Computed effects of substitutions in a nanobody directed at a bacillar thioredoxin domain-containing protein

The surface covered by the binder was formed mainly by loops of the target: Trp11 and Cys12, Ile34, the stretch from Ala48 to Pro52, and Gly67 to Asn69. Around these lay Tyr14, Asn40, Leu43 and Asn44 on helices and Glu66 on a strand. The site was therefore mixed, with aromatic and aliphatic patches, exposed backbone, two asparagines and one acidic residue. The target was a thioredoxin domain-containing protein from Bacilli; proteins of this fold commonly carry a Cys-X-X-Cys motif used in redox chemistry, seen here as Cys12 to Cys15.

Target sequence: MKSIVVYGAKWCSYCKKLENWLVDNEHNYEFKDIDNEVNNQELNTYDAHGIPFIIIKDNDTKHTIEGFNPEQIKNVINS

The binder was a nanobody, a single antibody domain that usually reaches its target through three loops, CDR1, CDR2 and CDR3. Residues were numbered sequentially along each chain, not by an antibody scheme.

Starting binder sequence: EVQLVESGGGLVQAGGSLRLSCAASGSNFAPRIMGWYRQAPGKQRVVVASISHDGSTDYSNSVKGRFTISRDNAKNTVYLQMNSLKPEDTAVYYCWLEGVGGRDYWGQGTQVTVSS

Predicted starting complex, target first:
Amino acid sequence: MKSIVVYGAKWCSYCKKLENWLVDNEHNYEFKDIDNEVNNQELNTYDAHGIPFIIIKDNDTKHTIEGFNPEQIKNVINS
Amino acid sequence: EVQLVESGGGLVQAGGSLRLSCAASGSNFAPRIMGWYRQAPGKQRVVVASISHDGSTDYSNSVKGRFTISRDNAKNTVYLQMNSLKPEDTAVYYCWLEGVGGRDYWGQGTQVTVSS
């Protein structure tokens, strides 16, 4: 079972688009708000350059996706 | 593709002020860091100021106290208020953001000319 974590912010329109897309496509996810300092520090450890930043874990494999990119998410989920 | 559209450059007398703005469009992300670089004739492009999404700022020593960077996260827009301009501030100013995969995105540049 794949898990999805989204780092984002309430002021980020692309983060809202991503959340709407995940809900519309019935994908469960955890949202981590980077206005929280702990979550922002976690994002820094990934060398991420923008939000939304998405982590998809599948057993021993971790995939990262930057930005609102539904096609990349679908490709990872269906792989 | 991300496109950066700069405005606000021009010719100004020493001691004067200019305000640059730069809007990011066509992106699918909100950048964590945006900023301004400048390139004087015959010199390398160097950082002027940067600002992160949480409002944290960093300035080169040559502009501290004279320039102020700010951003509007909802509009993905960065601003540079330049006060007390000096002839050595003459350069092409480039809007910059750090994007997906660590890729740098640059504007076309706007000329700032400070006459004595």
């Amino acid at each position: 079972m794949k898990s999805i974590v989204v780092y984002g912010a309430k002021w980020c329109s692309y983060c809202k688009k991503l959340e709407n897309w995940l809900v519309d496509n019935e994908h469960n996810y955890e949202f981590k708000d980077i206005d929280n300092e702990v979550n922002n520090q976690e994002l820094n450890t990934y060398d991420a350059h923008g939000i939304p930043f998405i982590i998809i874990k599948d057993n021993d494999t971790k995939h990262t996706i930057e930005g609102f990119n539904p096609e990349q998410i679908k490709n990872v989920i269906n792989s | 593709e991300v496109q950066l559209v700069e405005s606000g450059g021009g010719l100004v007398q020493a001691g004067g002020s200019l305000r640059l703005s730069c809007a990011a469009s066509g992106s699918n992300f909100a950048p964590r860091i945006m900023g301004w670089y400048r390139q004087a004739p015959g010199k390398q492009r160097v950082v002027v100021a940067s600002i992160s999404h949480d409002g944290s700022t960093d300035y080169s020593n040559s502009v501290k106290g004279r320039f102020t960077i700010s951003r509007d996260n909802a509009k993905n827009t960065v601003y540079l208020q330049m006060n007390s301009l000096k002839p050595e501030d003459t350069a092409v100013y480039y809007c910059w953001l750090e994007g997906v995969g660590g890729r740098d995105y640059w504007g076309q540049g706007t000329q700032v000319t400070v006459s004595s």

All structures and effects reported here were computed from models of the interface; none was measured. Each mutant was compared with the baseline, the best design up to that point. The starting design, which served as the initial baseline, had no reliably modeled placement on the target.

The modeled complex suggested that S27E, versus the baseline, loosened binding to the target. Ser27 lies in CDR1. Neither the serine nor the glutamate was placed with confidence, so no contact could account for the decline. The baseline was retained.

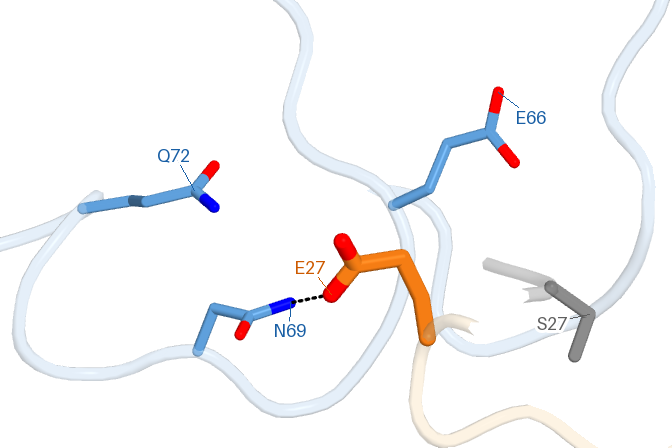
Close-up of S27E, with the old side chain in gray, the new one in orange and target residues Glu66, Asn69 and Gln72 in blue; the earlier binder is laid onto the new pose. In every panel, a dashed line is a polar contact in that particular model; the text follows the consensus of the predictions, so the two can differ.

According to the structural model, R32L, also in CDR1, greatly increased binding to the target. Arg32 had no dependable position, whereas Leu32 settled against target residues Leu43, Ala48, His49 and Gly50, with a backbone-to-backbone hydrogen bond to His49. An uncharged, greasy side chain probably suited this largely nonpolar patch better than a charged one. R32L was carried forward as the new baseline.

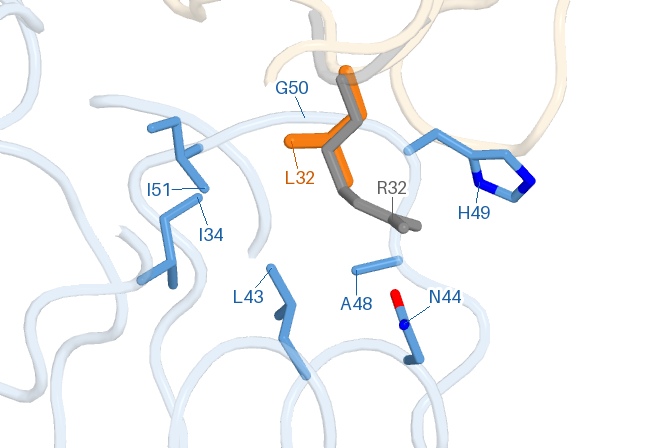
Close-up of R32L beside target residues Ile34, Leu43, Asn44, Ala48, His49, Gly50 and Ile51.

For the S27T and N28D variant, the predicted binding affinity declined sharply. In the baseline, the backbone of Ser27 hydrogen-bonded to target Tyr14. Asn28 lay against Gly67 and Phe68, bonding to the Phe68 backbone through both its own backbone and its side chain. Neither replacement was placed reliably. The negative charge of Asp28 may have been unwelcome, but the two substitutions were not separated. The baseline stood.

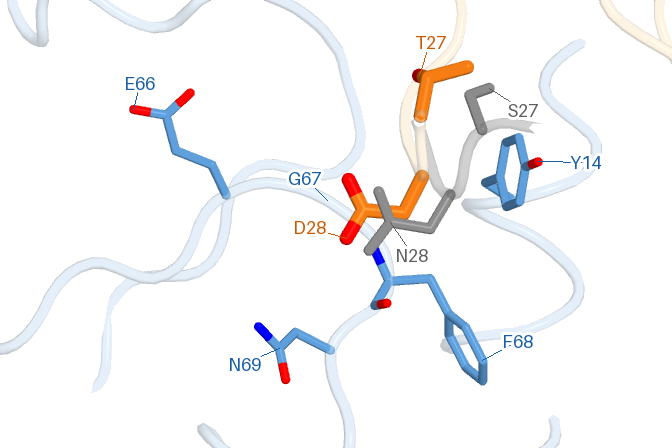
Close-up of S27T and N28D beside target residues Tyr14, Glu66, Gly67, Phe68 and Asn69.

Following H53L in CDR2, predicted binding to the target was strongly reduced. His53 had rested on Trp11 and Ile34 and hydrogen-bonded to Asn40. Leu53 kept Trp11 and reached Ile51, but lost Ile34 and the bond to Asn40, which a hydrocarbon side chain cannot make. That lost polar contact is a likely contributor. Nearby, Phe29 gained contacts with His49 and Gly50, while Ala30 left Trp11. The baseline was unchanged.

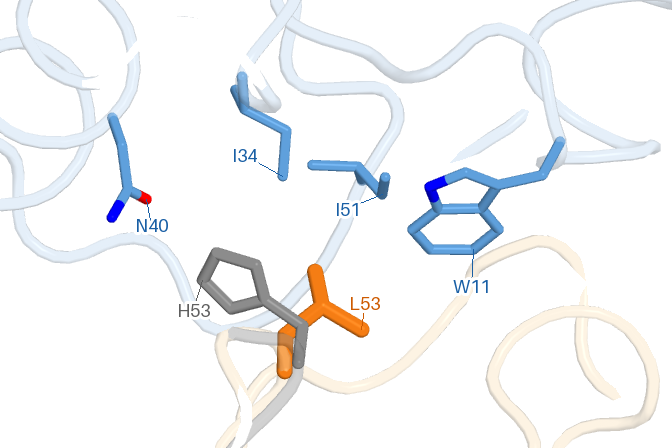
Close-up of H53L beside target residues Trp11, Ile34, Asn40 and Ile51.

Carrying E98F in CDR3, the binder was predicted to attach to the target far less firmly. Both Glu98 and Phe98 lay against His49 of the target, so the contacts alone do not explain the size of the drop. One possibility is that an acidic group was favored beside the histidine. Glu98 was kept in the baseline.

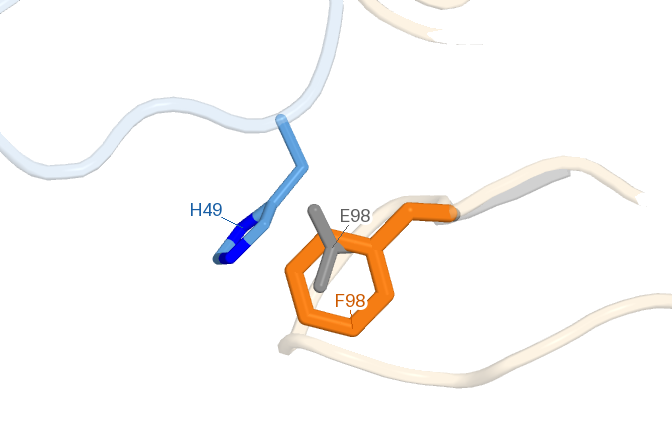
Close-up of E98F beside target residue His49.

The modeled complex suggested that N28M together with V100R, versus the baseline, greatly loosened binding to the target. Met28 kept the backbone bond to Phe68 and touched Tyr14, but lost Gly67 and the side-chain hydrogen bond. In CDR3, Val100 had lain against Glu66; Arg100 instead bonded to Asn44 and the Leu43 backbone. Phe29 and Tyr105 gained contacts, but Glu98 left His49 and Gly101 lost its backbone bond to Glu66. The new bonds evidently did not compensate in the prediction, though neither substitution can be blamed alone. The baseline remained in place.

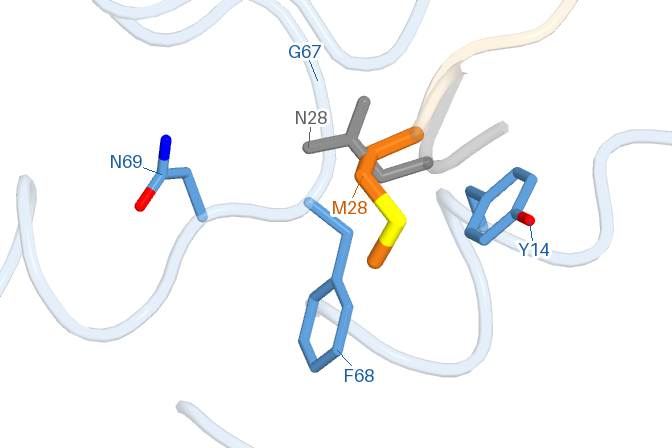
Close-up of N28M beside target residues Tyr14, Gly67, Phe68 and Asn69.

According to the structural model, S27R together with G101N greatly decreased binding to the target. The baseline used the backbone of both residues, Ser27 bonding to Tyr14 and Gly101 to Glu66. With two larger polar side chains in their place, neither position was modeled reliably. Added bulk may have disturbed the loops, but the pair leaves the source unresolved. The mutant was not carried forward.

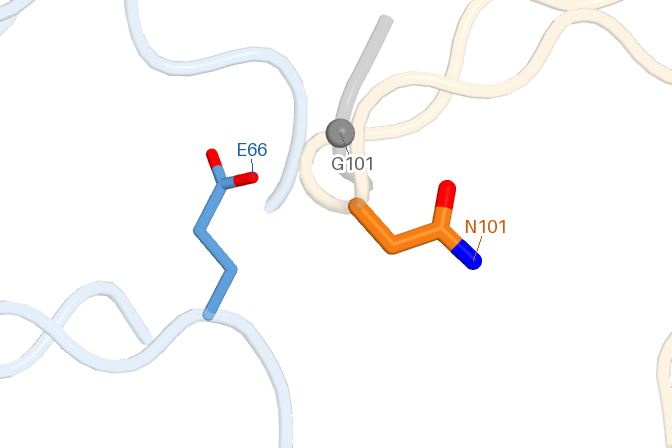
Close-up of G101N beside target residue Glu66, with the variant laid onto the baseline pose.

For the N28M and G99N variant, the predicted binding affinity declined sharply. Asn28 had supplied the contacts with Gly67 and Phe68, while Gly99 in CDR3 only grazed His49. Neither new residue had a trustworthy placement. Methionine cannot replace the side-chain hydrogen bond of asparagine, a plausible part of the loss, but the share due to G99N is unknown. The baseline was kept.

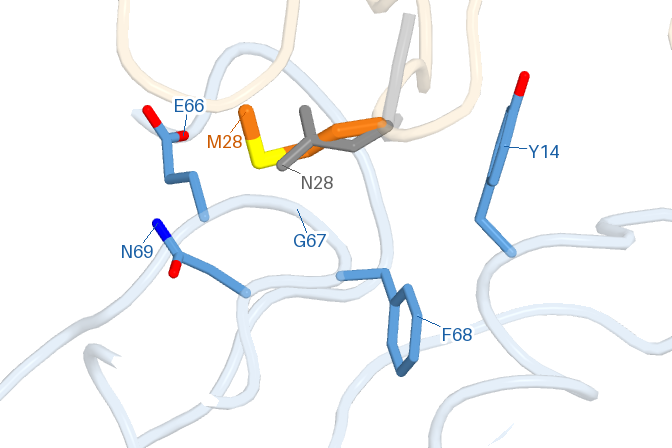
Close-up of N28M beside target residues Tyr14, Glu66, Gly67, Phe68 and Asn69, with the variant laid onto the baseline pose.

Following P31F and L32V, predicted binding to the target was strongly reduced. Pro31 had made only light contact with His49 and Gly50, whereas Leu32 was buried against Leu43, Ala48, His49 and Gly50. Both replacements were hydrophobic, yet neither was placed with confidence. Valine is shorter than leucine and may have filled the patch less well, while the effect of the bulky Phe31 could not be separated. The baseline did not change.

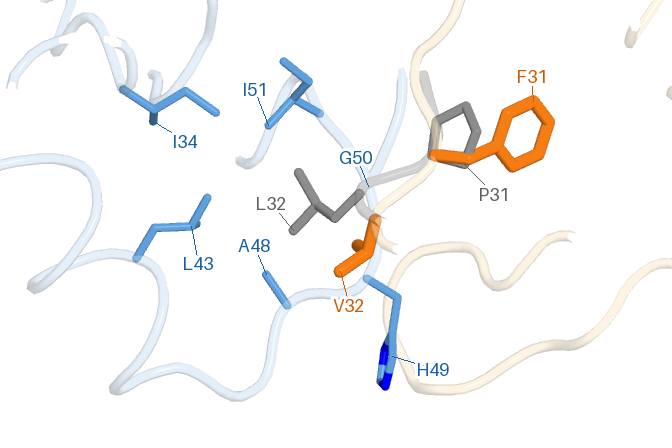
Close-up of P31F and L32V beside target residues Ile34, Leu43, Ala48, His49, Gly50 and Ile51, with the variant laid onto the baseline pose.

Carrying A30N, the binder was predicted to attach to the target with about equal firmness. Ala30 touched Trp11 and shared a backbone-to-backbone hydrogen bond with Ile51. Asn30 preserved both, reached Cys12, and added side-chain hydrogen bonds to the backbone of Ser13 and Tyr14. Leu32 also gained Ile51, but Asn28 lost Gly67. The gains and losses may have roughly cancelled. Ala30 stayed in the baseline.

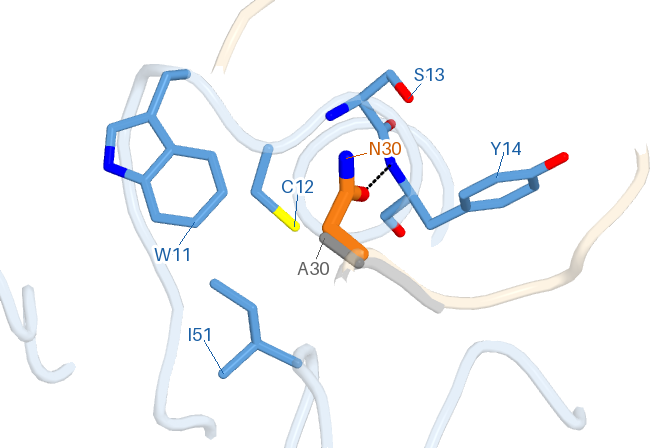
Close-up of A30N beside target residues Trp11, Cys12, Ser13, Tyr14 and Ile51.

The modeled complex suggested that S27Y together with F29I, versus the baseline, greatly loosened binding to the target. Ser27 had provided its backbone bond to Tyr14, and Phe29 had lightly touched Tyr14, Gly50, Ile51 and Gly67. Neither replacement was positioned reliably. Loss of the aromatic ring at position 29 may have mattered, but a bulky residue arrived at position 27 at the same time. The baseline was retained.

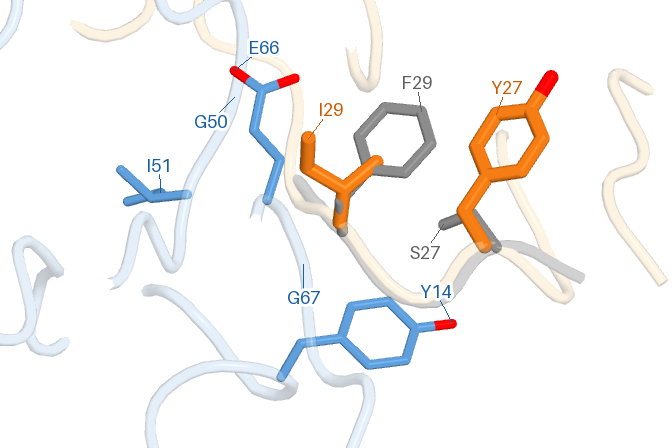
Close-up of S27Y and F29I beside target residues Tyr14, Gly50, Ile51, Glu66 and Gly67.

According to the structural model, S27W together with V100Y decreased binding to the target. Trp27 kept the backbone bond to Tyr14 and added side-chain contact with it; Tyr100 still lay against Glu66, and Phe29 gained Gly50. The listed contacts were thus preserved or extended, and they do not explain the decline. The baseline was not replaced.

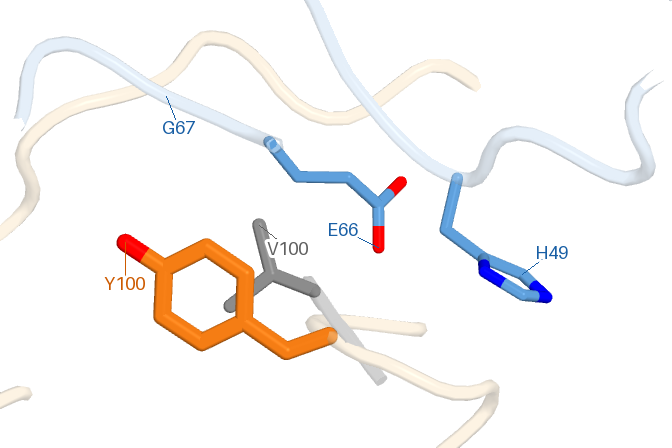
Close-up of V100Y beside target residues His49, Glu66 and Gly67.

For the G102L variant, the predicted binding affinity declined sharply. Gly102, in CDR3, had only brushed His49, and Leu102 held no lasting contact with the target. The neighboring Gly101 also lost its backbone bond to Glu66. The larger side chain may have shifted this part of the loop. Gly102 was kept.

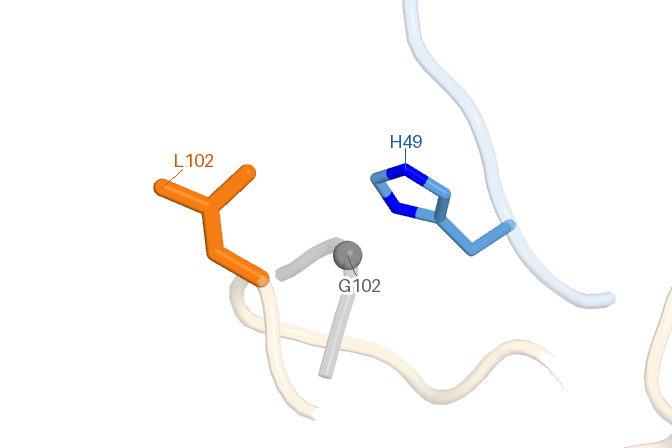
Close-up of G102L beside target residue His49.

Following S27L, predicted binding to the target was strongly reduced. This substitution was made alone, so the loss belongs to position 27. The backbone bond from Ser27 to Tyr14 was no longer modeled reliably once leucine was present. A small polar residue appears to suit this position better than a bulky nonpolar one. The baseline was unaltered.

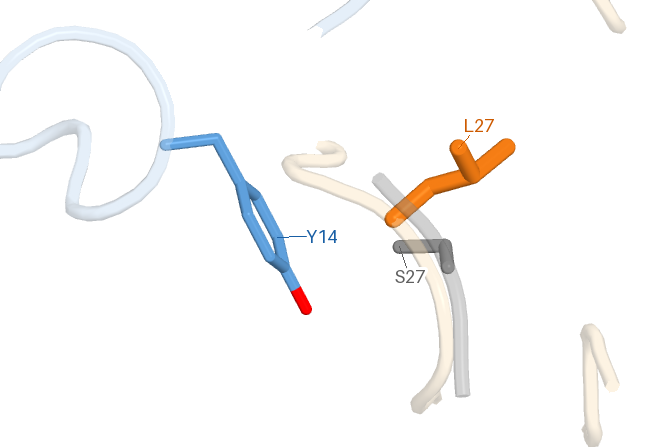
Close-up of S27L beside target residue Tyr14, with the variant laid onto the baseline pose.

Carrying P31K, the binder was predicted to attach to the target far less firmly. Pro31 had touched His49 and Gly50 only lightly, and Lys31 had no dependable placement. The light contact lost seems too small to explain so large a drop; a long, charged side chain next to Leu32 may have been poorly accommodated. Pro31 remained in the baseline.

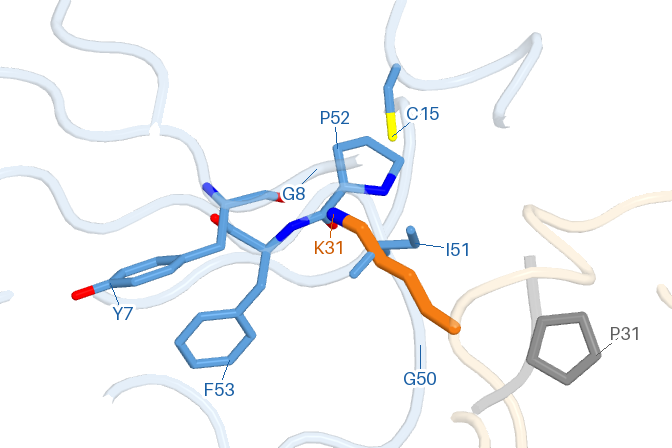
Close-up of P31K beside target residues Tyr7, Gly8, Cys15, Gly50, Ile51, Pro52 and Phe53, with the variant laid onto the baseline pose.

The modeled complex suggested that G101T, versus the baseline, greatly loosened binding to the target. The backbone of residue 101 bonded to Glu66 both before and after, so the recorded contact does not account for the result. The added side chain may have been costly where glycine had none. Gly101 was kept.

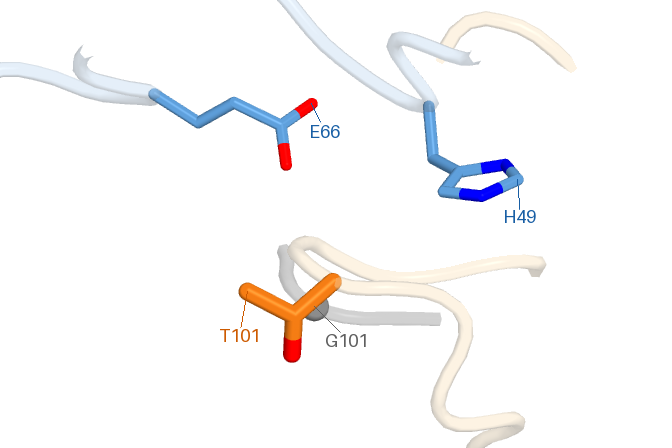
Close-up of G101T beside target residues His49 and Glu66.

According to the structural model, D104E left binding to the target essentially unaffected. Asp104, near the end of CDR3, had no lasting contact with the target, and neither did Glu104. The substitution kept the negative charge and added only a little length, in line with the small effect. The baseline was left as it was.

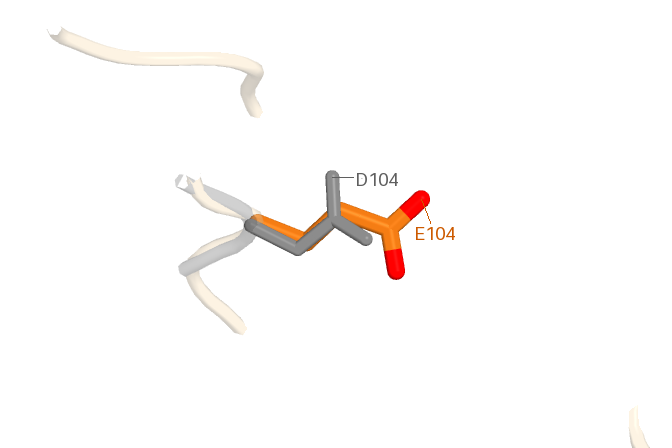
Close-up of D104E, with no target residue close enough to be drawn.

For the F29Y and S52R variant, the predicted binding affinity improved greatly. Tyr29 kept the same light contacts as Phe29, with Tyr14, Gly50, Ile51 and Gly67. In CDR2, Ser52 had not engaged the target, whereas Arg52 hydrogen-bonded to Asn44. Asp54 also gained a hydrogen bond to Asn40, while Gly101 lost its bond to Glu66. The new polar contacts on the helix plausibly helped, but the two substitutions were never tested apart. Both were carried forward in the new baseline.

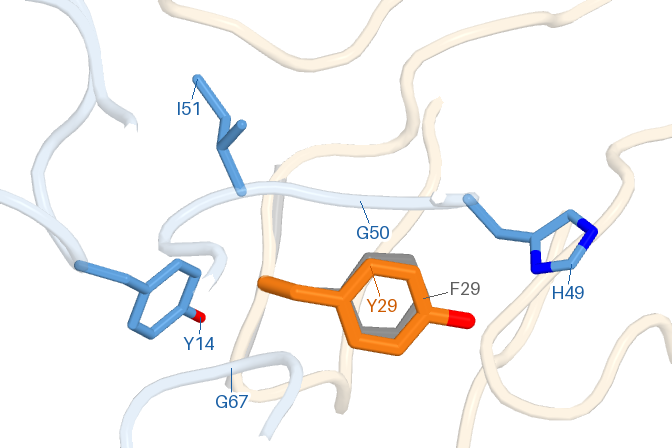
Close-up of F29Y beside target residues Tyr14, His49, Gly50, Ile51 and Gly67.

Following A30D and E98R, predicted binding to the target was strongly reduced. Asp30 kept Trp11 and the backbone bond to Ile51, and added Cys12 and a side-chain bond to the Ser13 backbone. Arg98 still lay against His49. The contacts therefore do not explain the loss; the reversal of charge beside His49 is one candidate, but A30D was present too. The baseline stayed as it was.

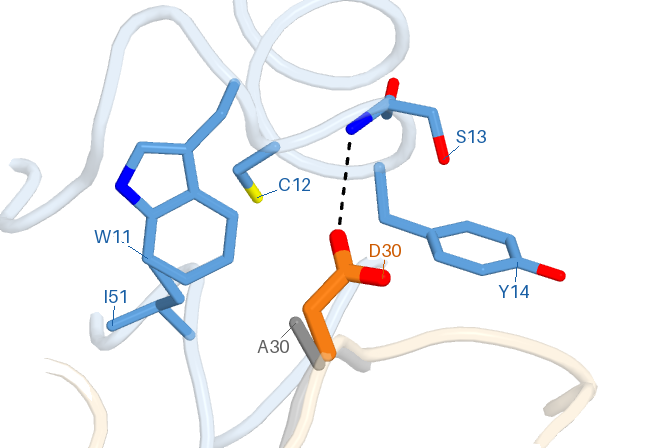
Close-up of A30D beside target residues Trp11, Cys12, Ser13, Tyr14 and Ile51.

The best design overall was thus the one carrying R32L, F29Y and S52R, predicted to bind far better than the starting design and with a confidently modeled interface.

Best binder sequence: EVQLVESGGGLVQAGGSLRLSCAASGSNYAPLIMGWYRQAPGKQRVVVASIRHDGSTDYSNSVKGRFTISRDNAKNTVYLQMNSLKPEDTAVYYCWLEGVGGRDYWGQGTQVTVSS

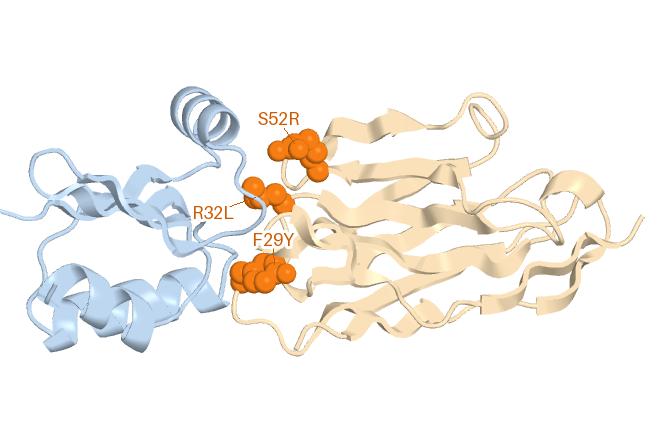
The whole final complex, with the target in pale blue, the binder in pale orange and the side chains that differ from the start shown as orange spheres.

Taken together, the predictions favored a binder that presses a nonpolar CDR1 residue into the patch formed by target residues Leu43, Ala48, His49 and Gly50, and surrounds it with specific polar contacts. Leucine served this role at position 32; arginine was much poorer, and valine failed alongside P31F. Proline was preferred to lysine at position 31. Serine at position 27 outperformed leucine, and every other replacement there also ranked lower, though most came with a second substitution. Asparagine at position 28 matched Gly67 and the Phe68 backbone, but its replacements were never tested alone. Position 30 accepted alanine or asparagine about equally.

In CDR2, the predictions favored histidine at position 53, where it met Trp11, Ile34 and Asn40. Arginine at position 52 offered a hydrogen bond to Asn44, and Asp54 one to Asn40, although the benefit of S52R cannot be separated from that of F29Y. The framework residue Asn73 also rested on Trp11 in the final model.

In CDR3, glutamate was favored over phenylalanine beside His49, and valine at position 100 lay against Glu66, its replacements having been tried only in pairs. Glycine was favored at positions 101 and 102, where single substitutions to threonine and leucine, respectively, were predicted to be costly. Position 104 tolerated a conservative change. The predictions thus advise against charge at position 32, bulk at position 27 and side chains on the CDR3 glycines. They also caution against counting contacts as proof of gain, since several mutants kept or added contacts and still ranked lower.